Nanobody recognition of the lysozyme inhibitor MliC

The site on MliC, a membrane-bound inhibitor of c-type lysozyme from Mesorhizobium sp. J18, posed a problem of mixed chemistry. Its strands and loops placed hydrophobic side chains near both acidic and basic ones, so a binder had to cover nonpolar surface without stranding a charge.

Target sequence: MAVILLSACVASTETAQDGAQPRFATYSCDDGTEMTVEAVQDKVHVVGPHGTEVELPASPPTQRSRYGTPPYALVIEGTEALWMVSGEVPVTCNR

Starting nanobody: EVQLVESGGGLVQAGGSLRLSCVASGITFGDHYNAWYRQPPGNERDWVATIVIDLEFYADSVKGRFTVSRDNAKNTLYLQMNSLEPEDTATYYCWDKRYKIWGQGTLVTVSS

Co-folded model of the target and the binder:
Amino acid sequence: MAVILLSACVASTETAQDGAQPRFATYSCDDGTEMTVEAVQDKVHVVGPHGTEVELPASPPTQRSRYGTPPYALVIEGTEALWMVSGEVPVTCNR
Amino acid sequence: EVQLVESGGGLVQAGGSLRLSCVASGITFGDHYNAWYRQPPGNERDWVATIVIDLEFYADSVKGRFTVSRDNAKNTLYLQMNSLEPEDTATYYCWDKRYKIWGQGTLVTVSS
């Protein structure tokens, strides 16, 4: 009876892991600005470059990487977030 | 195994139209981030248009003239280019952000 419990079970203490998507994060953007992203249920509250403040729903709602509502989109992959505004060059941001 | 292949480039007169295609193999585009970039002769690669989810984003210089779209049944990304101008002359590249891969490019030359 080995209680070899899978100590290998990765403790998914989700807060603040590199590569994880925390509930609140500040990103440094390649254009020298900052962006904050806060997860609220199936949406994100974004304070984007130049002070844009918006809530974006996950789309599709079954995932937590892609969020958007015209004219905005946000794509989060690991520690990287890509900020999109219609008519503007996409802004890459990292945490 | 993952590959993006662009086609549809060529020589066209100003005011004309072209439709570029980018076929993916080894991955599925789906609703992920896919984009078109272009590299004018002797210049850096510039962003042109993006499709992600059902949302389309355009550089100011092409807005209203170019349309990006995606046919997931054919796993193909498109760029419809209308009202072409000589300044649109470039090699056009397909980009997949998730896998961070580029296609080989297709040359578009717009003559006046």

All structures and outcomes here were computed, and none came from an assay. Numbering is sequential along each chain, with no antibody scheme applied. Each mutant was compared with the parent sequence, meaning the best design up to that point.

1. D31G+H32K, in CDR1, came out far behind in the prediction. Both original residues had engaged target R66, D31 through a salt bridge and H32 through a hydrogen bond. The mutant could not be placed reliably on the target. Removing an acid and adding a base beside an arginine may have been unfavorable.

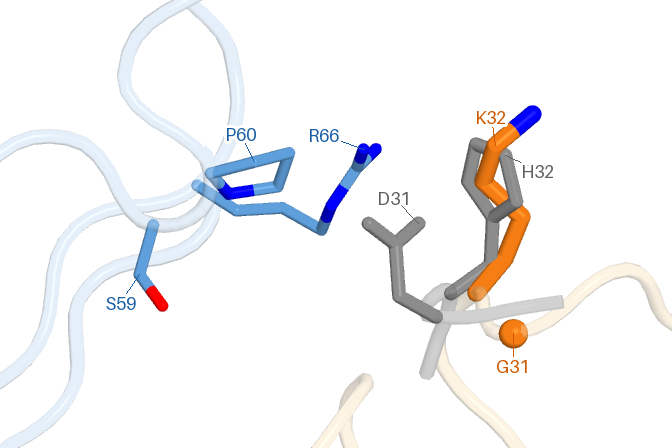
D31G+H32K near target S59, P60 and R66, with old side chains in gray, new ones in orange and target residues in blue. Throughout, dashed lines are the polar contacts of just the one model drawn; a bond that most other predictions lack is treated as absent in the text.

2. V52D+F57Y, in CDR2, was predicted to impair binding severely. V52 had grazed target R66, A73 and V75, while F57 lay against Y72, A73, M84, V85 and S86. No dependable complex emerged. Both edits brought polar groups toward largely nonpolar surface, where shedding water could have been costly.

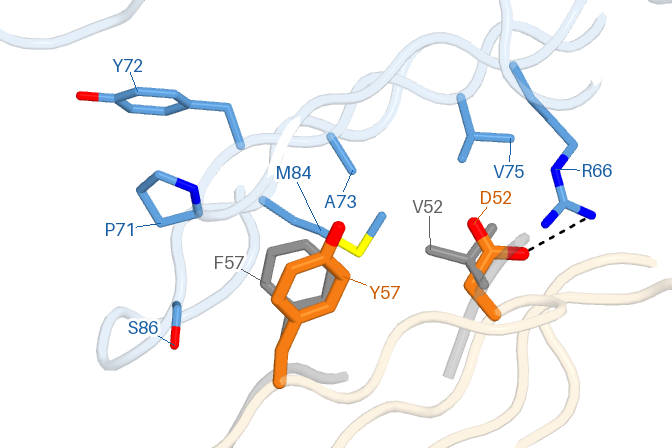
V52D+F57Y with target R66, A73, V75 and M84.

3. T50I+F57Y, also in CDR2, ranked much worse. T50 had rested on target M84, which F57 also covered. The mutant's placement was uncertain, but both edits added bulk, so crowding around that methionine was one possible cause.

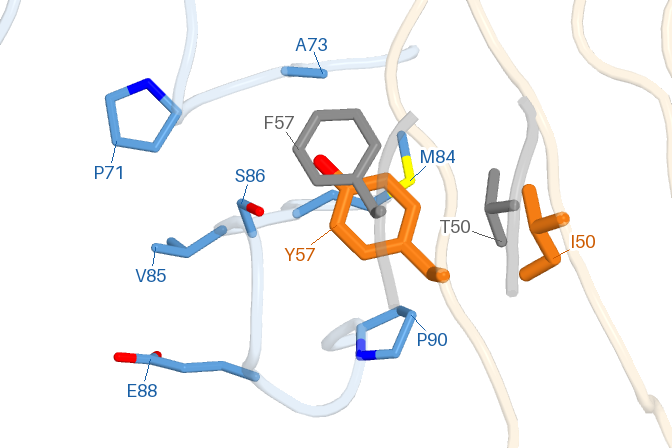
T50I+F57Y with target A73, M84, S86 and P90.

4. With H32K+V52Y, spanning CDR1 and CDR2, the modelled interface improved. K32 exchanged the histidine's hydrogen bond to target R66 for a salt bridge with E77. Y52 reached farther than valine, covering target V75 and L82 and hydrogen-bonding to E77. Tyrosine plausibly suited this spot by offering a ring to the hydrophobic pair and a hydroxyl to the acid.

The nanobody also shifted. Its Y33 and T50 met target P90 and its K63 bonded to S86, while D31 left target R66, Y33 left M84 and I53 left S59. H32K had also appeared in mutant 1, so its value probably depended on the accompanying edit. This mutant became the parent sequence.

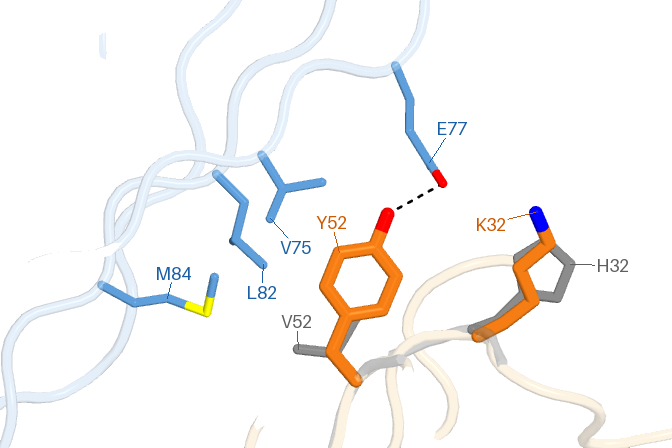
H32K+V52Y with target V75, E77, L82 and M84, the old binder laid onto the new pose.

5. Y52F+F57L, in CDR2, was predicted to be strongly deleterious. Phenylalanine lacked the hydroxyl that had bonded to target E77, and leucine offered less surface than the ring spanning A73, M84, V85 and S86. With no trustworthy structure, the two effects could not be separated.

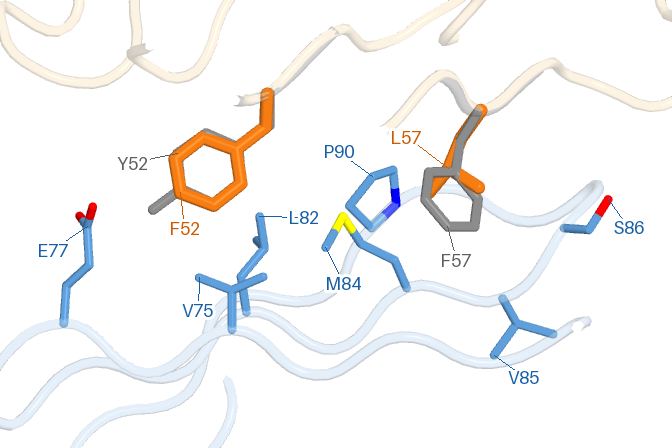
Y52F+F57L with target V75, E77, M84 and V85, the mutant laid onto the earlier design's pose.

6. Y33F+F57L fell far behind in the prediction. In CDR1, Y33 had leaned on target L82 and P90. The edits removed its hydroxyl and the ring at position 57, and the model found no convincing arrangement. Keeping both positions hydrophobic was apparently insufficient.

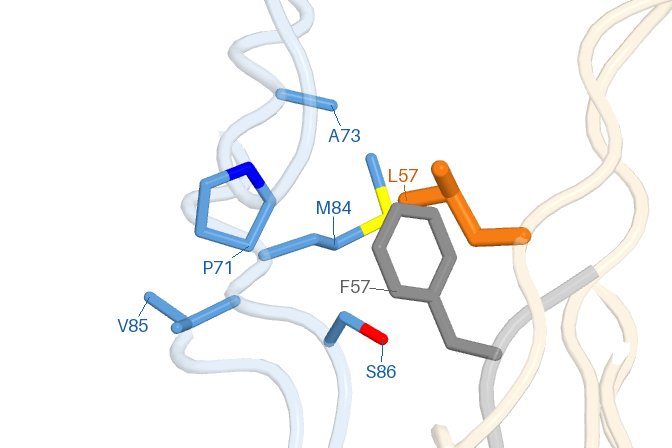
F57L with target A73, M84, V85 and S86.

7. The CDR2 pair T50Y+F57L ranked much worse. A large ring replaced the small threonine beside target P90, and the resulting complex was too uncertain to interpret. Poor fit at either position was possible, since F57L recurred here but was never tested alone.

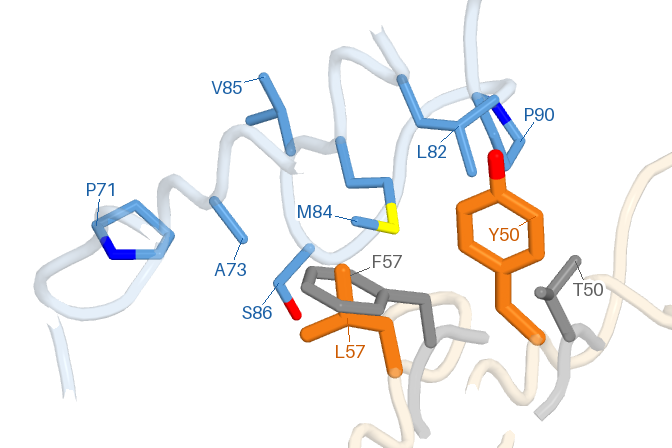
T50Y+F57L with target A73, M84, S86 and P90.

8. I53V+E56I, in CDR2, came out ahead in the prediction and was carried forward. I53 had pressed against target R66, whereas the shorter valine only brushed it. Position 56 had no persistent target contact as glutamate or isoleucine. The contacts therefore did not explain the gain.

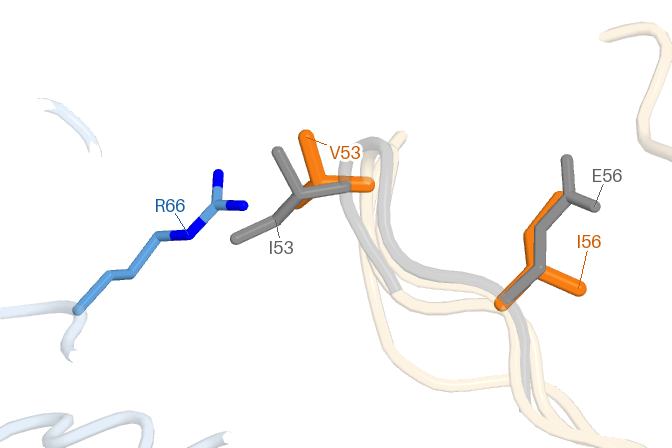
I53V+E56I with target R66.

9. The modelled interface deteriorated sharply with Y33F+I56T. In CDR1, F33 kept the tyrosine's contacts with target L82 and P90 and added M84, while CDR2 position 56 still lacked a steady partner. Binder Y52 and V53 settled against target R66, and K97 against L82. However, K32 lost its salt bridge to target E77, T50 left P90 and L55 left R66. The added nonpolar contact may not have repaid the broken ion pair.

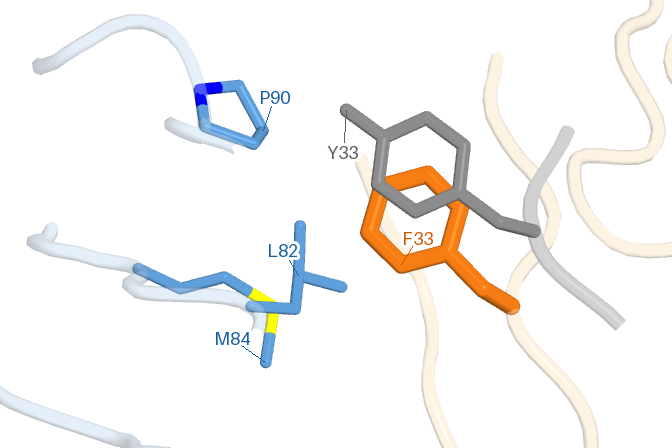
Y33F with target L82, M84 and P90.

10. Y33L+Y52N was predicted to impair binding greatly. It removed the CDR1 ring lying on target L82 and P90, along with the CDR2 ring covering V75. No reliable binding mode was found. Asparagine can donate hydrogen bonds, but was perhaps too short to replace tyrosine opposite target E77.

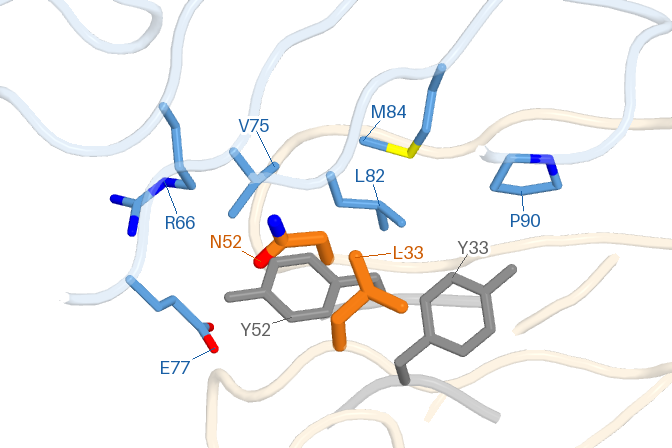
Y33L+Y52N with target V75, E77, L82 and P90.

11. D31G+V53E was predicted to be beneficial. In CDR2, E53 turned a glancing contact with target R66 into a salt bridge. CDR1 position 31 had no steady partner before or after, so glycine removed no salt bridge here, unlike in mutant 1. Binder K97 gained contact with target L82, while Y33 left L82 and T50 drew back from P90. The new charge pair was the likeliest explanation, although neither edit was isolated. Both entered the parent sequence.

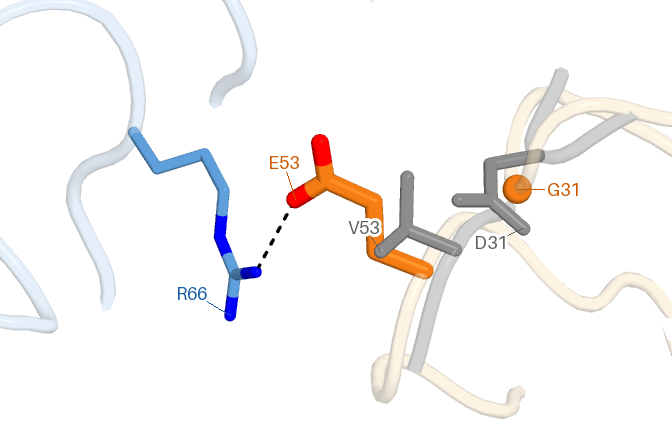
D31G+V53E with target R66.

12. E53I+K97F ranked far worse. E53 had paired with target R66, while K97 in CDR3 had paired with E80 and laid its aliphatic chain along L82 and T92. The mutant had no credible docking geometry. Its hydrophobic replacements could form neither salt bridge, which probably contributed.

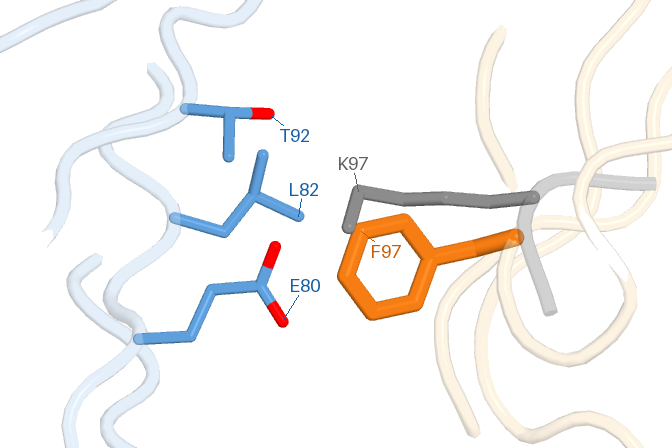
K97F with target E80, L82 and T92.

13. With T50M+E53D, in CDR2, the modelled interface deteriorated greatly. D53 preserved the salt bridge to target R66, and M50 lay against M84, where threonine had only skimmed M84 and P90. Binder Y52 and K97 both lost target L82, although Y33 regained it. The bulkier methionine or the shorter acid may have pulled neighboring residues out of register.

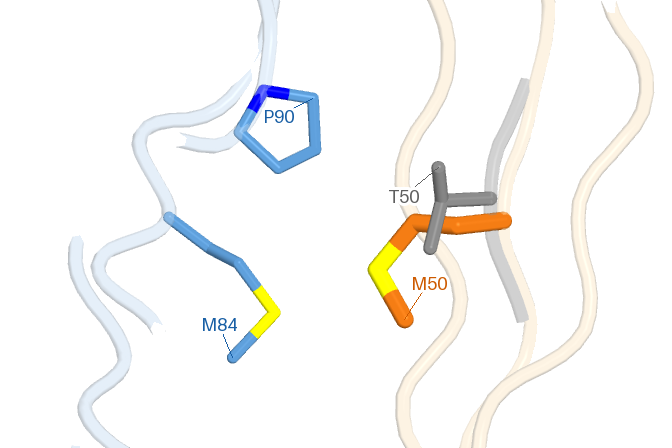
T50M with target M84 and P90.

14. K32H+Y52V, which restored the starting residues in CDR1 and CDR2, came out far behind in the prediction. H32 found no lasting partner, and V52 touched target M84 in place of V75, E77 and L82. Binder Y33 regained target L82 and T50 regained P90, while K97 lost L82. Losing both the salt bridge and the hydrogen bond to E77 suggested that this acid was an important anchor.

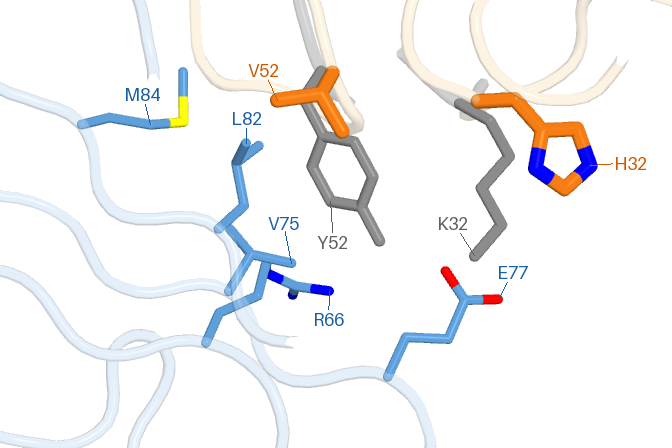
K32H+Y52V with target V75, E77, L82 and M84.

15. Y33L+Y52K was predicted to be highly deleterious. The CDR1 tyrosine had rested on target P90, and the CDR2 tyrosine on V75, E77 and L82. The complex could not be modelled with confidence. Lysine could in principle pair with E77, but offered no flat face to the neighboring hydrophobic residues.

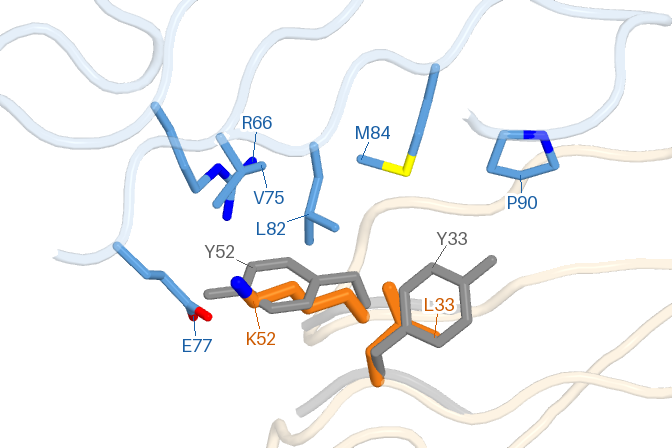
Y33L+Y52K with target V75, E77, L82 and P90, the mutant laid onto the earlier design's pose.

16. Y52M+L55V, in CDR2, ranked much worse. Methionine could not reproduce the tyrosine's hydrogen bond to target E77, and valine shortened a side chain that had lain against R66. Either loss might have mattered, but no secure pose was available to show which.

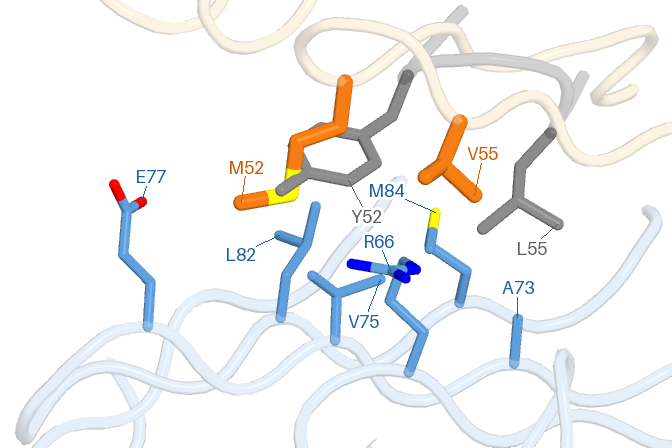
Y52M+L55V with target R66, V75, E77 and L82.

17. Y52W+L55A, at the same positions, was predicted to impair binding severely. The model again settled on no reliable complex. Tryptophan retained an aromatic face and a hydrogen-bond donor, though in a geometry perhaps unsuited to target V75, E77 and L82. Alanine also removed most of the side chain beside R66.

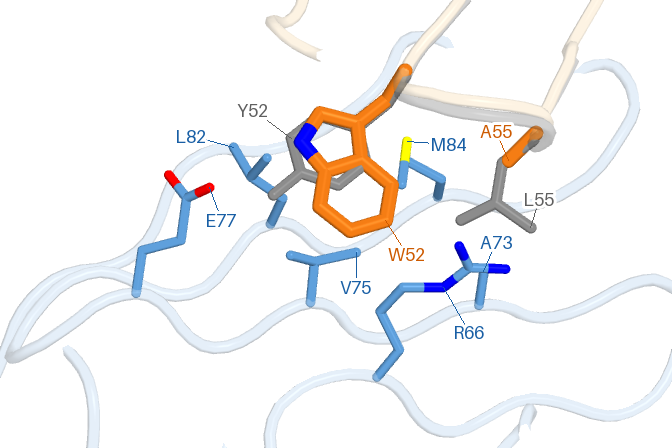
Y52W+L55A with target R66, V75, E77 and L82, the mutant laid onto the earlier design's pose.

18. The modelled interface deteriorated markedly with K32R+F57W. Despite its positive charge, R32 in CDR1 did not keep the salt bridge to target E77. In CDR2, W57 held target A73 and M84 but lost V85 and S86. Binder Y52 and K97 left target L82, while Y33 gained L82, W47 gained G87 and T50 gained P90. Shape seemed to matter as well as chemical class.

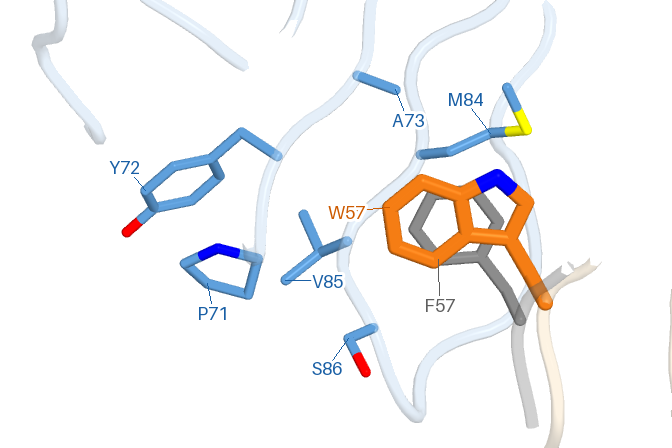
F57W with target A73, M84, V85 and S86.

19. Y33D+F57Q came out behind in the prediction, though less drastically. In CDR1, D33 touched target L82 instead of P90. In CDR2, Q57 kept target M84 and hydrogen-bonded to the S86 backbone, but gave up A73 and V85. Binder K32 gained a salt bridge to target E80, W47 met G87 and T50 met P90, while K97 left L82. The new polar bonds may have partly offset the loss of both rings.

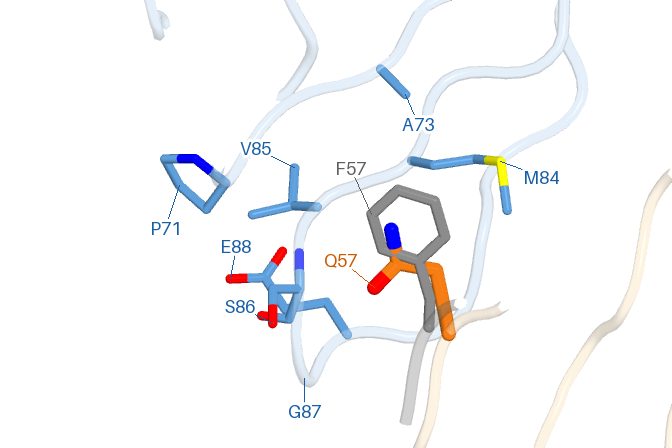
F57Q with target A73, M84, V85 and S86.

The best design was mutant 11, carrying D31G+H32K+V52Y+I53E+E56I relative to the start. It ranked far better than the starting nanobody, and its predicted interface was confident.

Final sequence: EVQLVESGGGLVQAGGSLRLSCVASGITFGGKYNAWYRQPPGNERDWVATIYEDLIFYADSVKGRFTVSRDNAKNTLYLQMNSLEPEDTATYYCWDKRYKIWGQGTLVTVSS

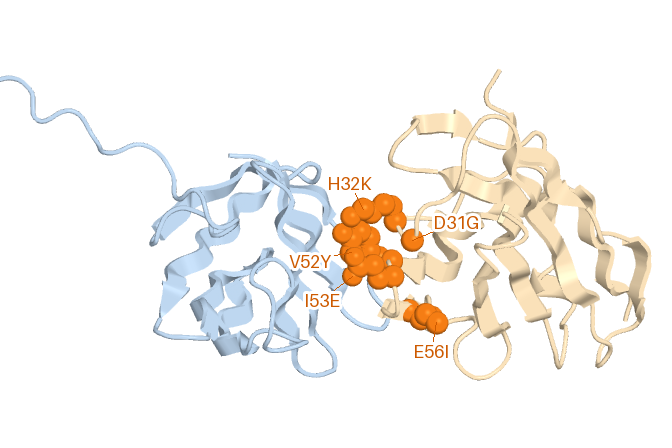
The whole final complex, with the target pale blue, the binder pale orange and side chains that differ from the start as orange spheres.

The predictions favored a binder that met each charged residue of the site with its opposite. Binder K32 paired with target E77 and K97 with E80, while E53 and D54 paired with R66, flanked by L55. Over the nonpolar surface they favored particular rings: Y52 to cover target V75 and L82 while bonding to E77, F57 to span A73, M84, V85 and S86, and Y33 and framework W47 to meet P90. Along the target loop, binder Y58 bonded backbone to backbone with G87, D60 touched G87 and K63 bonded to S86.

Since edits came in pairs, individual preferences remained inferences. On that evidence, the changes to avoid were enlarging T50, shortening L55, removing the charges at 32, 53 and 97, and replacing Y33, Y52 or F57, even with close chemical relatives.